# Reshaping a nanobody interface with ubiquitin-related modifier 1

A leucine on an exposed strand marks this site on ubiquitin-related modifier 1 from Pleosporineae. Around it lie other nonpolar strand residues, a proline-bearing loop and an acidic stretch.

The target sequence: MSDDATIPITIEFSGGLEILFANQKKYNLSLPTKDESGEPATVAFLVRYLCDHIMKDPRKELFVLDDTVRPGILVLINEADWELEGEDKYQVQKDDHIMFVSTLHGG

The binder is a 124-residue nanobody that starts as: QVKLEESGGGLVQAGGSLRLSCAASERLSDDAGMAWFRQAPGAEREFVAVIVGEDDETYYADSVKGRFTISRDNAKVTVYLQMNNLKREDTAVYFCAVRRVIEVGGKLEDKRYWGQGTQVTVSS

Predicted starting complex, target first:
Amino acid sequence: MSDDATIPITIEFSGGLEILFANQKKYNLSLPTKDESGEPATVAFLVRYLCDHIMKDPRKELFVLDDTVRPGILVLINEADWELEGEDKYQVQKDDHIMFVSTLHGG
Amino acid sequence: QVKLEESGGGLVQAGGSLRLSCAASERLSDDAGMAWFRQAPGAEREFVAVIVGEDDETYYADSVKGRFTISRDNAKVTVYLQMNNLKREDTAVYFCAVRRVIEVGGKLEDKRYWGQGTQVTVSS
Repeated sequence: MSDDATIPITIEFSGGLEILFANQKKYNLSLPTKDESGEPATVAFLVRYLCDHIMKDPRKELFVLDDTVRPGILVLINEADWELEGEDKYQVQKDDHIMFVSTLHGG
Repeated sequence: QVKLEESGGGLVQAGGSLRLSCAASERLSDDAGMAWFRQAPGAEREFVAVIVGEDDETYYADSVKGRFTISRDNAKVTVYLQMNNLKREDTAVYFCAVRRVIEVGGKLEDKRYWGQGTQVTVSS
């Protein structure tokens, strides 16, 4: 088996999203470098990975909608808005710090 | 539709303070995210701070944490950025941003609004 390459990354959740992830705001992950199709891992893959392996709450719709991060969630890749980095097509890099901040919760 | 107007920028000596304001042209709902970004010459626009939710939860870029404070006045539809202990590296155009979730054709979308920016220059 020669397909076990992973990269270390840091994930943070804020704005109430941490509730979906056992109230833990910060995760240090070893992310597979390739997605389910053998293509390089992107933020789209990372989001599926978080839902499938890390999320503890069944309400996935509070994080993902229409196969991408739910509208109203600010996504920061190394302090840049992901819209500047290619959004869910951004290829995740070693030591990336990716933050998800919900802007919709307040009540 | 939403228009944002920043003010409060200017020239300040290192170690000094400035307070930026951003006024929205209409009242924003409690679920709108309000943020500050900045762009230094030759650089990409980068995140500074965001304030979200009824509880006014705040989040900051590491480079400004402990020095900058975002706040807002819901009655005036204004977001503020208090900048203390300014450094030369803080020199940039500062942009106010508002994010709202809207429905377009039955699907939810982010709608983002930007101000024109206000220049902050930190000397010496």

All structures and outcomes here come from computation, not from experiment. Numbering runs sequentially along each chain and follows no antibody scheme.

That leucine, target Leu74, initially meets Phe47 of the binder's framework, along with Val50 and Arg99 of its complementarity-determining regions (CDRs). Each mutant carries replacements in the binder and is compared with the working design, the best one so far.

## Tyr59Trp

Tyr59Trp in CDR2 is predicted to strongly disfavor binding. Tyrosine rests against target Met99 and Val101. Tryptophan keeps Val101, reaches Gly15 and hydrogen-bonds to Ser14, but gives up Met99. The larger ring may fit the nonpolar strand surface less well, despite its new hydrogen bond.

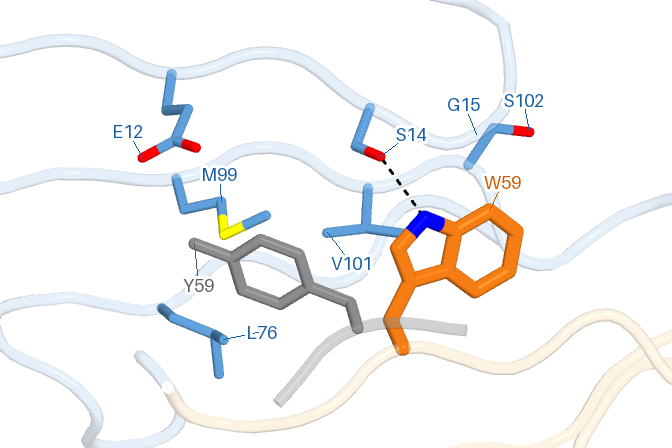
Tyr59Trp, with the old side chain gray, the new one orange, and target residues including Ser14, Met99 and Val101 blue. Here and below, any dashes link polar atoms that lie close in one sampled model; some don't hold up in repeat predictions, and the text doesn't count them.

## Asp110Asn

Should Asp110Asn be made in CDR3, recognition of the target is expected to continue essentially unaltered. Acid and amide alike lie against target Pro71 and hydrogen-bond to the Gly72 backbone. The binder shifts, easing like-charge encounters with target Glu79 and Glu85 but losing the backbone hydrogen bond between its Phe47 and Glu79. These effects may cancel, and Asp110 stays.

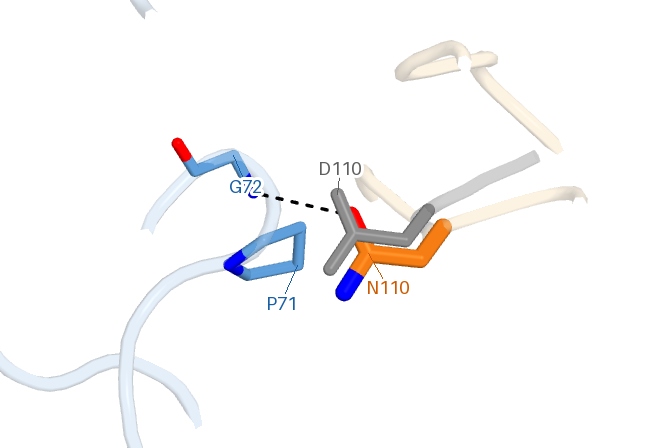
Asp110Asn beside target Pro71 and Gly72.

## Arg99Asn and Leu108Ile

Checked in silico, Arg99Asn with Leu108Ile looks like a major downgrade. In CDR3, Arg99 covers target Leu74 and forms a salt bridge with Asp81, whereas the shorter asparagine only grazes Thr103. Binder Leu108 spans target Leu65 and Pro71, but isoleucine reaches only the proline. Either loss could be responsible, and new polar contacts with target Thr103 and Lys25 do not compensate.

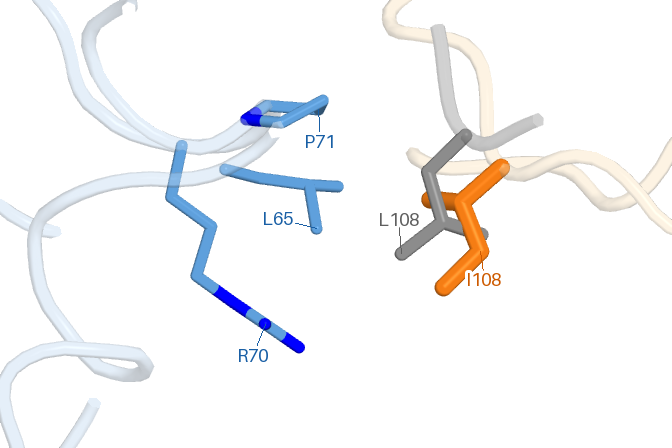
Leu108Ile beside target Leu65, Arg70 and Pro71.

## Glu109Phe and Asp110Gln

The model says Glu109Phe with Asp110Gln greatly weakens the interface. Beforehand, binder Glu109 only brushes target Pro71, while Asp110 sits against it and bonds to the Gly72 backbone. The mutant cannot be placed reliably on the target, so there are no new contacts to interpret, and neither replacement can be singled out.

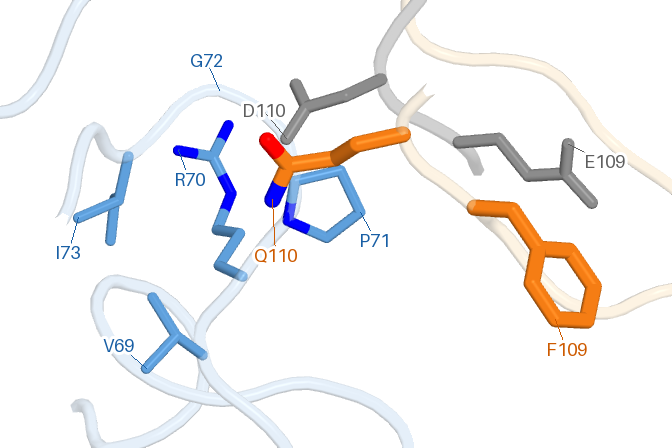
Glu109Phe and Asp110Gln with the target loop from Val69 to Ile73.

## Val52Asp and Arg99Val

Predicted binding after Val52Asp and Arg99Val is worse than that of the working design. In CDR2, Asp52 still meets target Thr103, but puts a charge where a nonpolar group was. Binder Val99 loses arginine's hold on target Leu74 and Asp81. Partial burial of the acid and the short reach of valine are both plausible costs.

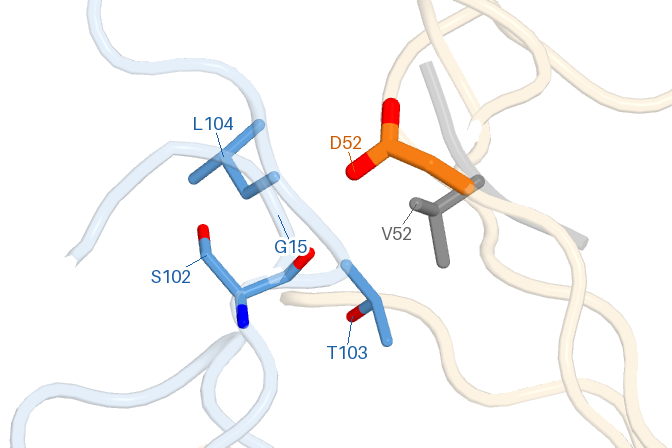
Val52Asp near target Gly15, Ser102, Thr103 and Leu104.

## Lys111Asp

Lys111Asp in CDR3 favors binding in the model. Neither side chain makes a lasting contact with the target. Elsewhere, binder Arg99 comes against target Thr103, while binder Arg112 loses its close packing with target Glu83. The effect may be indirect, through the shape of the loop, but the contacts do not settle it. This mutant becomes the working design.

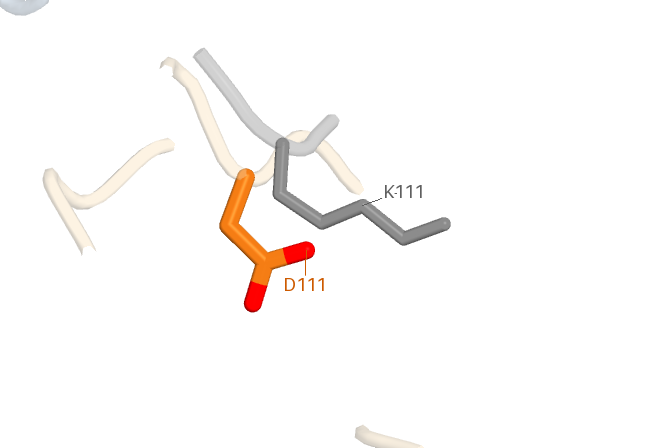
Lys111Asp, with no target residue close enough to be drawn.

## Leu108Tyr

Should Leu108Tyr be made, recognition is predicted to deteriorate sharply. Tyrosine touches target Leu65 and Pro71 just as leucine does, although binder Arg99 loses its contact with target Thr103. That hardly explains so large a drop. Perhaps the longer, rigid side chain disturbs how CDR3 settles.

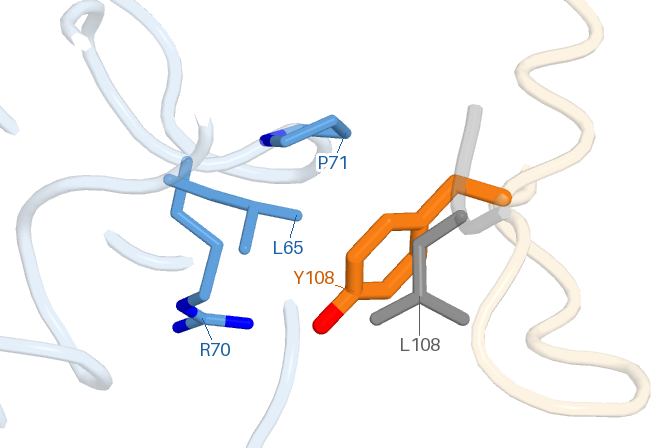
Leu108Tyr beside target Leu65, Arg70 and Pro71.

## Arg99Leu and Arg112Lys

In silico, Arg99Leu with Arg112Lys looks like an upgrade. In the working design, Arg99 lies on target Leu74 and Thr103 and hydrogen-bonds to the Ile73 backbone. Leucine gives up that bond but keeps the packing, plausibly covering the patch without the cost of burying a charge. Binder Lys112 preserves the salt bridges to target Asp81 and Glu83. This mutant cannot divide the credit, and both replacements are carried forward.

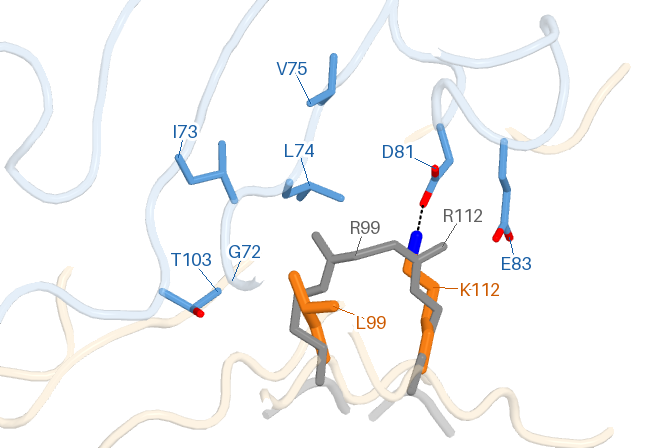
Arg99Leu and Arg112Lys with target residues including Ile73, Leu74, Asp81, Glu83 and Thr103.

## Glu109Met

According to the model, Glu109Met leaves the interface intact. Glutamate and methionine both merely skim target Pro71, so a nonpolar side chain probably finds little to bury here. The working design keeps Glu109.

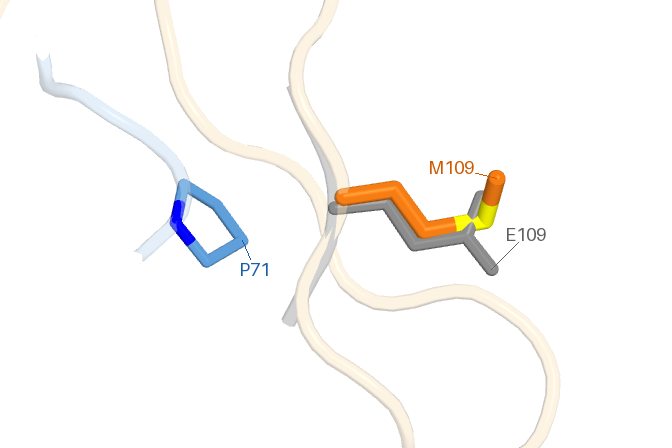
Glu109Met near target Pro71.

## Asp31Glu

Computed binding after Asp31Glu in CDR1 is on par with that of the working design. The longer acid still leans on target Leu104, but a backbone hydrogen bond to Thr103 disappears. That bond seems to contribute little, and with nothing gained, Asp31 remains.

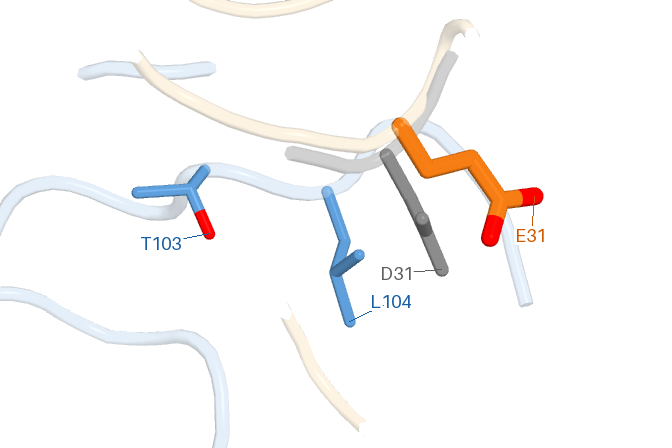
Asp31Glu beside target Thr103 and Leu104.

## Val52His

Val52His in CDR2 heavily disfavors modelled binding. Histidine retains valine's contact with target Thr103, reaches Gly15 and hydrogen-bonds to the Ser102 backbone. However, binder Tyr59 loses target Gly15, and binder Leu99 comes off target Leu74. The ring appears to make its own contacts at the expense of more useful ones.

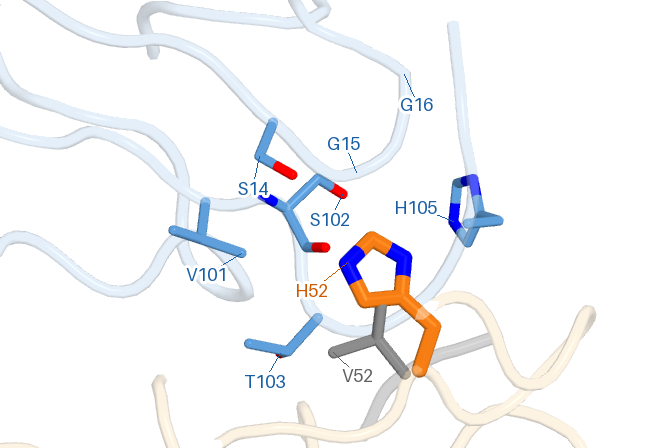
Val52His among target residues including Gly15, Ser102 and Thr103.

## Gly33Ile

With Gly33Ile in CDR1, recognition is expected to improve. Glycine, lacking a side chain, scarcely reaches target Thr103. Isoleucine nestles against Leu74, Val101, Ser102 and Thr103, suggesting that it fills a gap over a largely nonpolar surface. Binder Val52 also gains target Val101, and binder Glu57 pairs with target Lys25, although Asp31 and Tyr59 of the binder lose some contacts. Ile33 joins the working design.

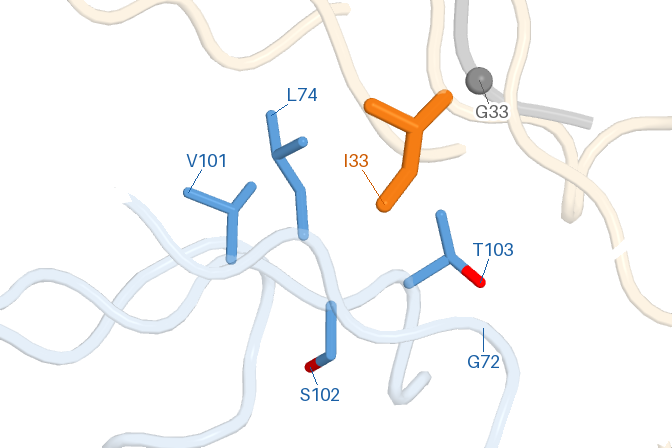
Gly33Ile with target Gly72, Leu74, Val101, Ser102 and Thr103.

## Ile33Gly and Lys112Arg

Checked computationally, Ile33Gly with Lys112Arg looks like a downgrade. Glycine surrenders isoleucine's packing around target Leu74 and Val101. Arginine keeps the salt bridges to target Asp81 and Glu83 but lies less snugly against the latter. Reopening the gap at binder position 33 is a likely cost, though both replacements may contribute.

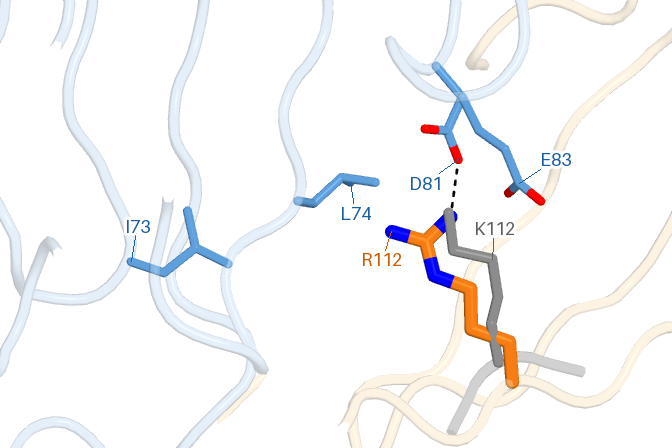
Lys112Arg near target Ile73, Leu74, Asp81 and Glu83.

## Lys112Arg

The model says Lys112Arg alone weakens the interface. Both side chains form salt bridges with target Asp81 and Glu83 and rest against Glu83, so the contacts do not explain the difference. The comparison does isolate a preference for lysine in this design, suggesting that it also helped when it arrived with Leu99.

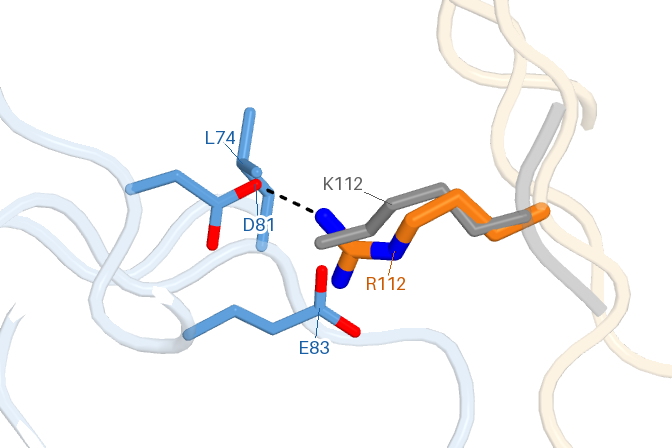
Lys112Arg beside target Leu74, Asp81 and Glu83.

## Glu57Asp

Predicted binding after Glu57Asp in CDR2 roughly matches that of the working design. Glutamate pairs with target Lys25 but also approaches the like-charged Glu18. The shorter aspartate withdraws from both and just brushes Gly15, while binder Ile33 loses some packing. Removing an attraction and a repulsion together may balance out, and Glu57 stays.

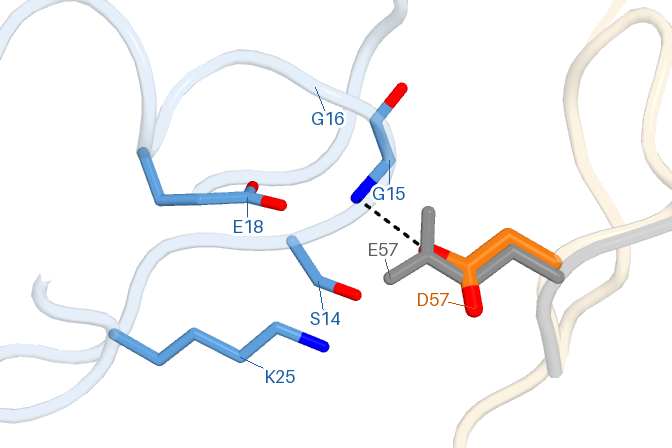
Glu57Asp near target residues including Gly15, Glu18 and Lys25.

## Lys112Asn

Lys112Asn in CDR3 is computed to disfavor binding. The short, neutral amide loses the salt bridges to target Asp81 and Glu83 and finds no stable partner, and binder Phe37 also parts from Asp81. A new salt bridge between binder Lys107 and target Asp66 does not make up the difference. The acidic pair appears to need a positive partner.

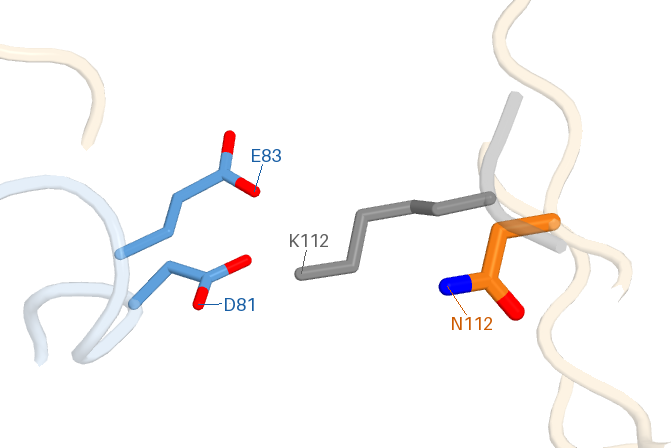
Lys112Asn with target Asp81 and Glu83.

## Asp110Asn in the current working design

Should Asp110Asn be made in this background, predicted recognition will stay about the same. Contact with target Pro71 and the hydrogen bond to the Gly72 backbone both persist. Size and hydrogen bonding therefore seem to matter more here than charge. Asp110 is retained.

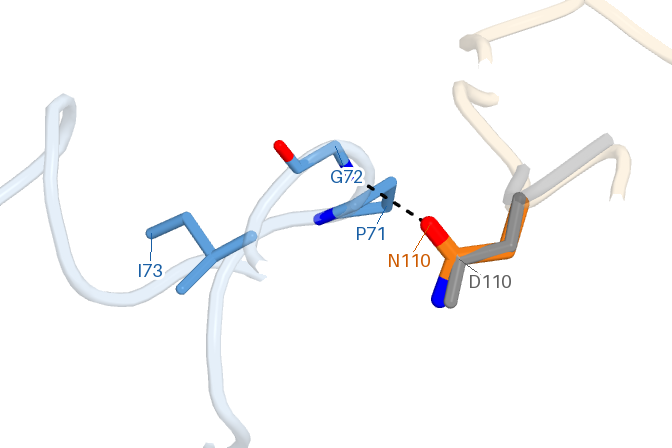
Asp110Asn beside target Pro71, Gly72 and Ile73.

## Ile33Phe and Glu109Asp

Tested in silico, Ile33Phe with Glu109Asp looks like a step down. Phenylalanine keeps target Leu74 and Thr103 but misses Val101 and Ser102, and the salt bridge from binder Glu57 to target Lys25 is lost. Binder position 109 hardly meets target Pro71 with either acid. A poor fit of the flat ring is the likelier cause, although this mutant does not isolate it.

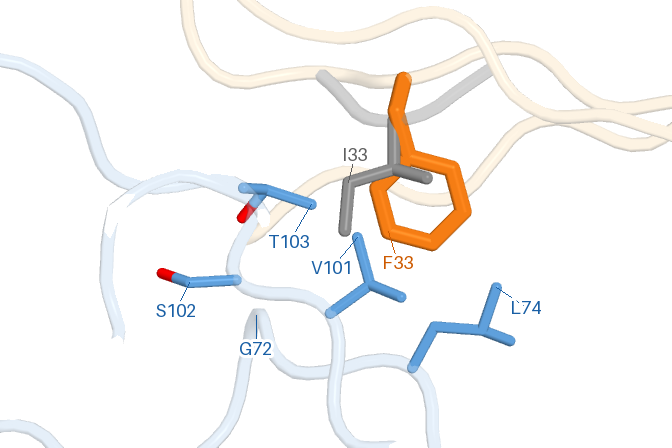
Ile33Phe with target Gly72, Leu74, Val101, Ser102 and Thr103.

## The resulting design

The best design overall carries Gly33Ile, Arg99Leu, Lys111Asp and Arg112Lys. It is predicted to bind far better than the starting nanobody, and its interface is modelled with confidence.

Its sequence: QVKLEESGGGLVQAGGSLRLSCAASERLSDDAIMAWFRQAPGAEREFVAVIVGEDDETYYADSVKGRFTISRDNAKVTVYLQMNNLKREDTAVYFCAVLRVIEVGGKLEDDKYWGQGTQVTVSS

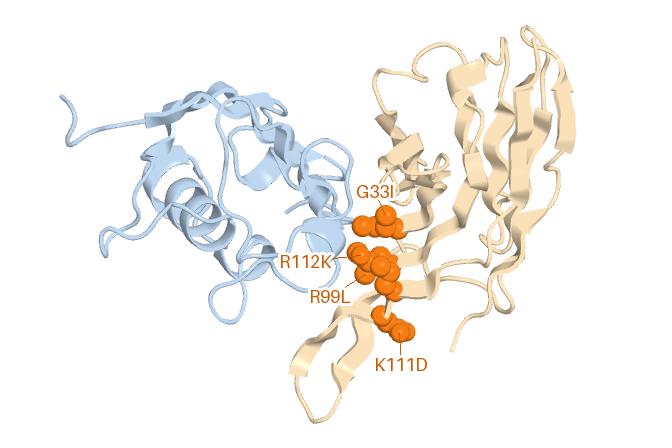
The whole final complex, with the target pale blue, the binder pale orange and the side chains that differ from the start as orange spheres.

## What this target wants from a binder

The predictions favor medium-sized aliphatic side chains over target Leu74 and its neighbors. Binder Ile33 and Leu99 supply them, with Val50 and Val52 covering target Val101 and the framework's Phe37 and Phe47 covering target Leu76. Of the residues tried, tyrosine is preferred at binder position 59, against target Met99, and leucine at position 108, against target Pro71.

Around this nonpolar center, the models favor lysine at binder position 112, facing target Asp81 and Glu83, over either arginine or asparagine. Position 110 accepts aspartate or asparagine to hydrogen-bond with the target's Gly72 backbone. Aspartate is preferred to lysine at position 111 despite having no steady contact, while positions 31, 57 and 109 tolerate the single replacements tried.

The predictions argue against larger rings at binder positions 52, 59 and 108, even when they add hydrogen bonds. Less certainly, because the evidence comes from paired replacements, they also discourage phenylalanine at position 33 and side chains at position 99 that fail to reach target Leu74.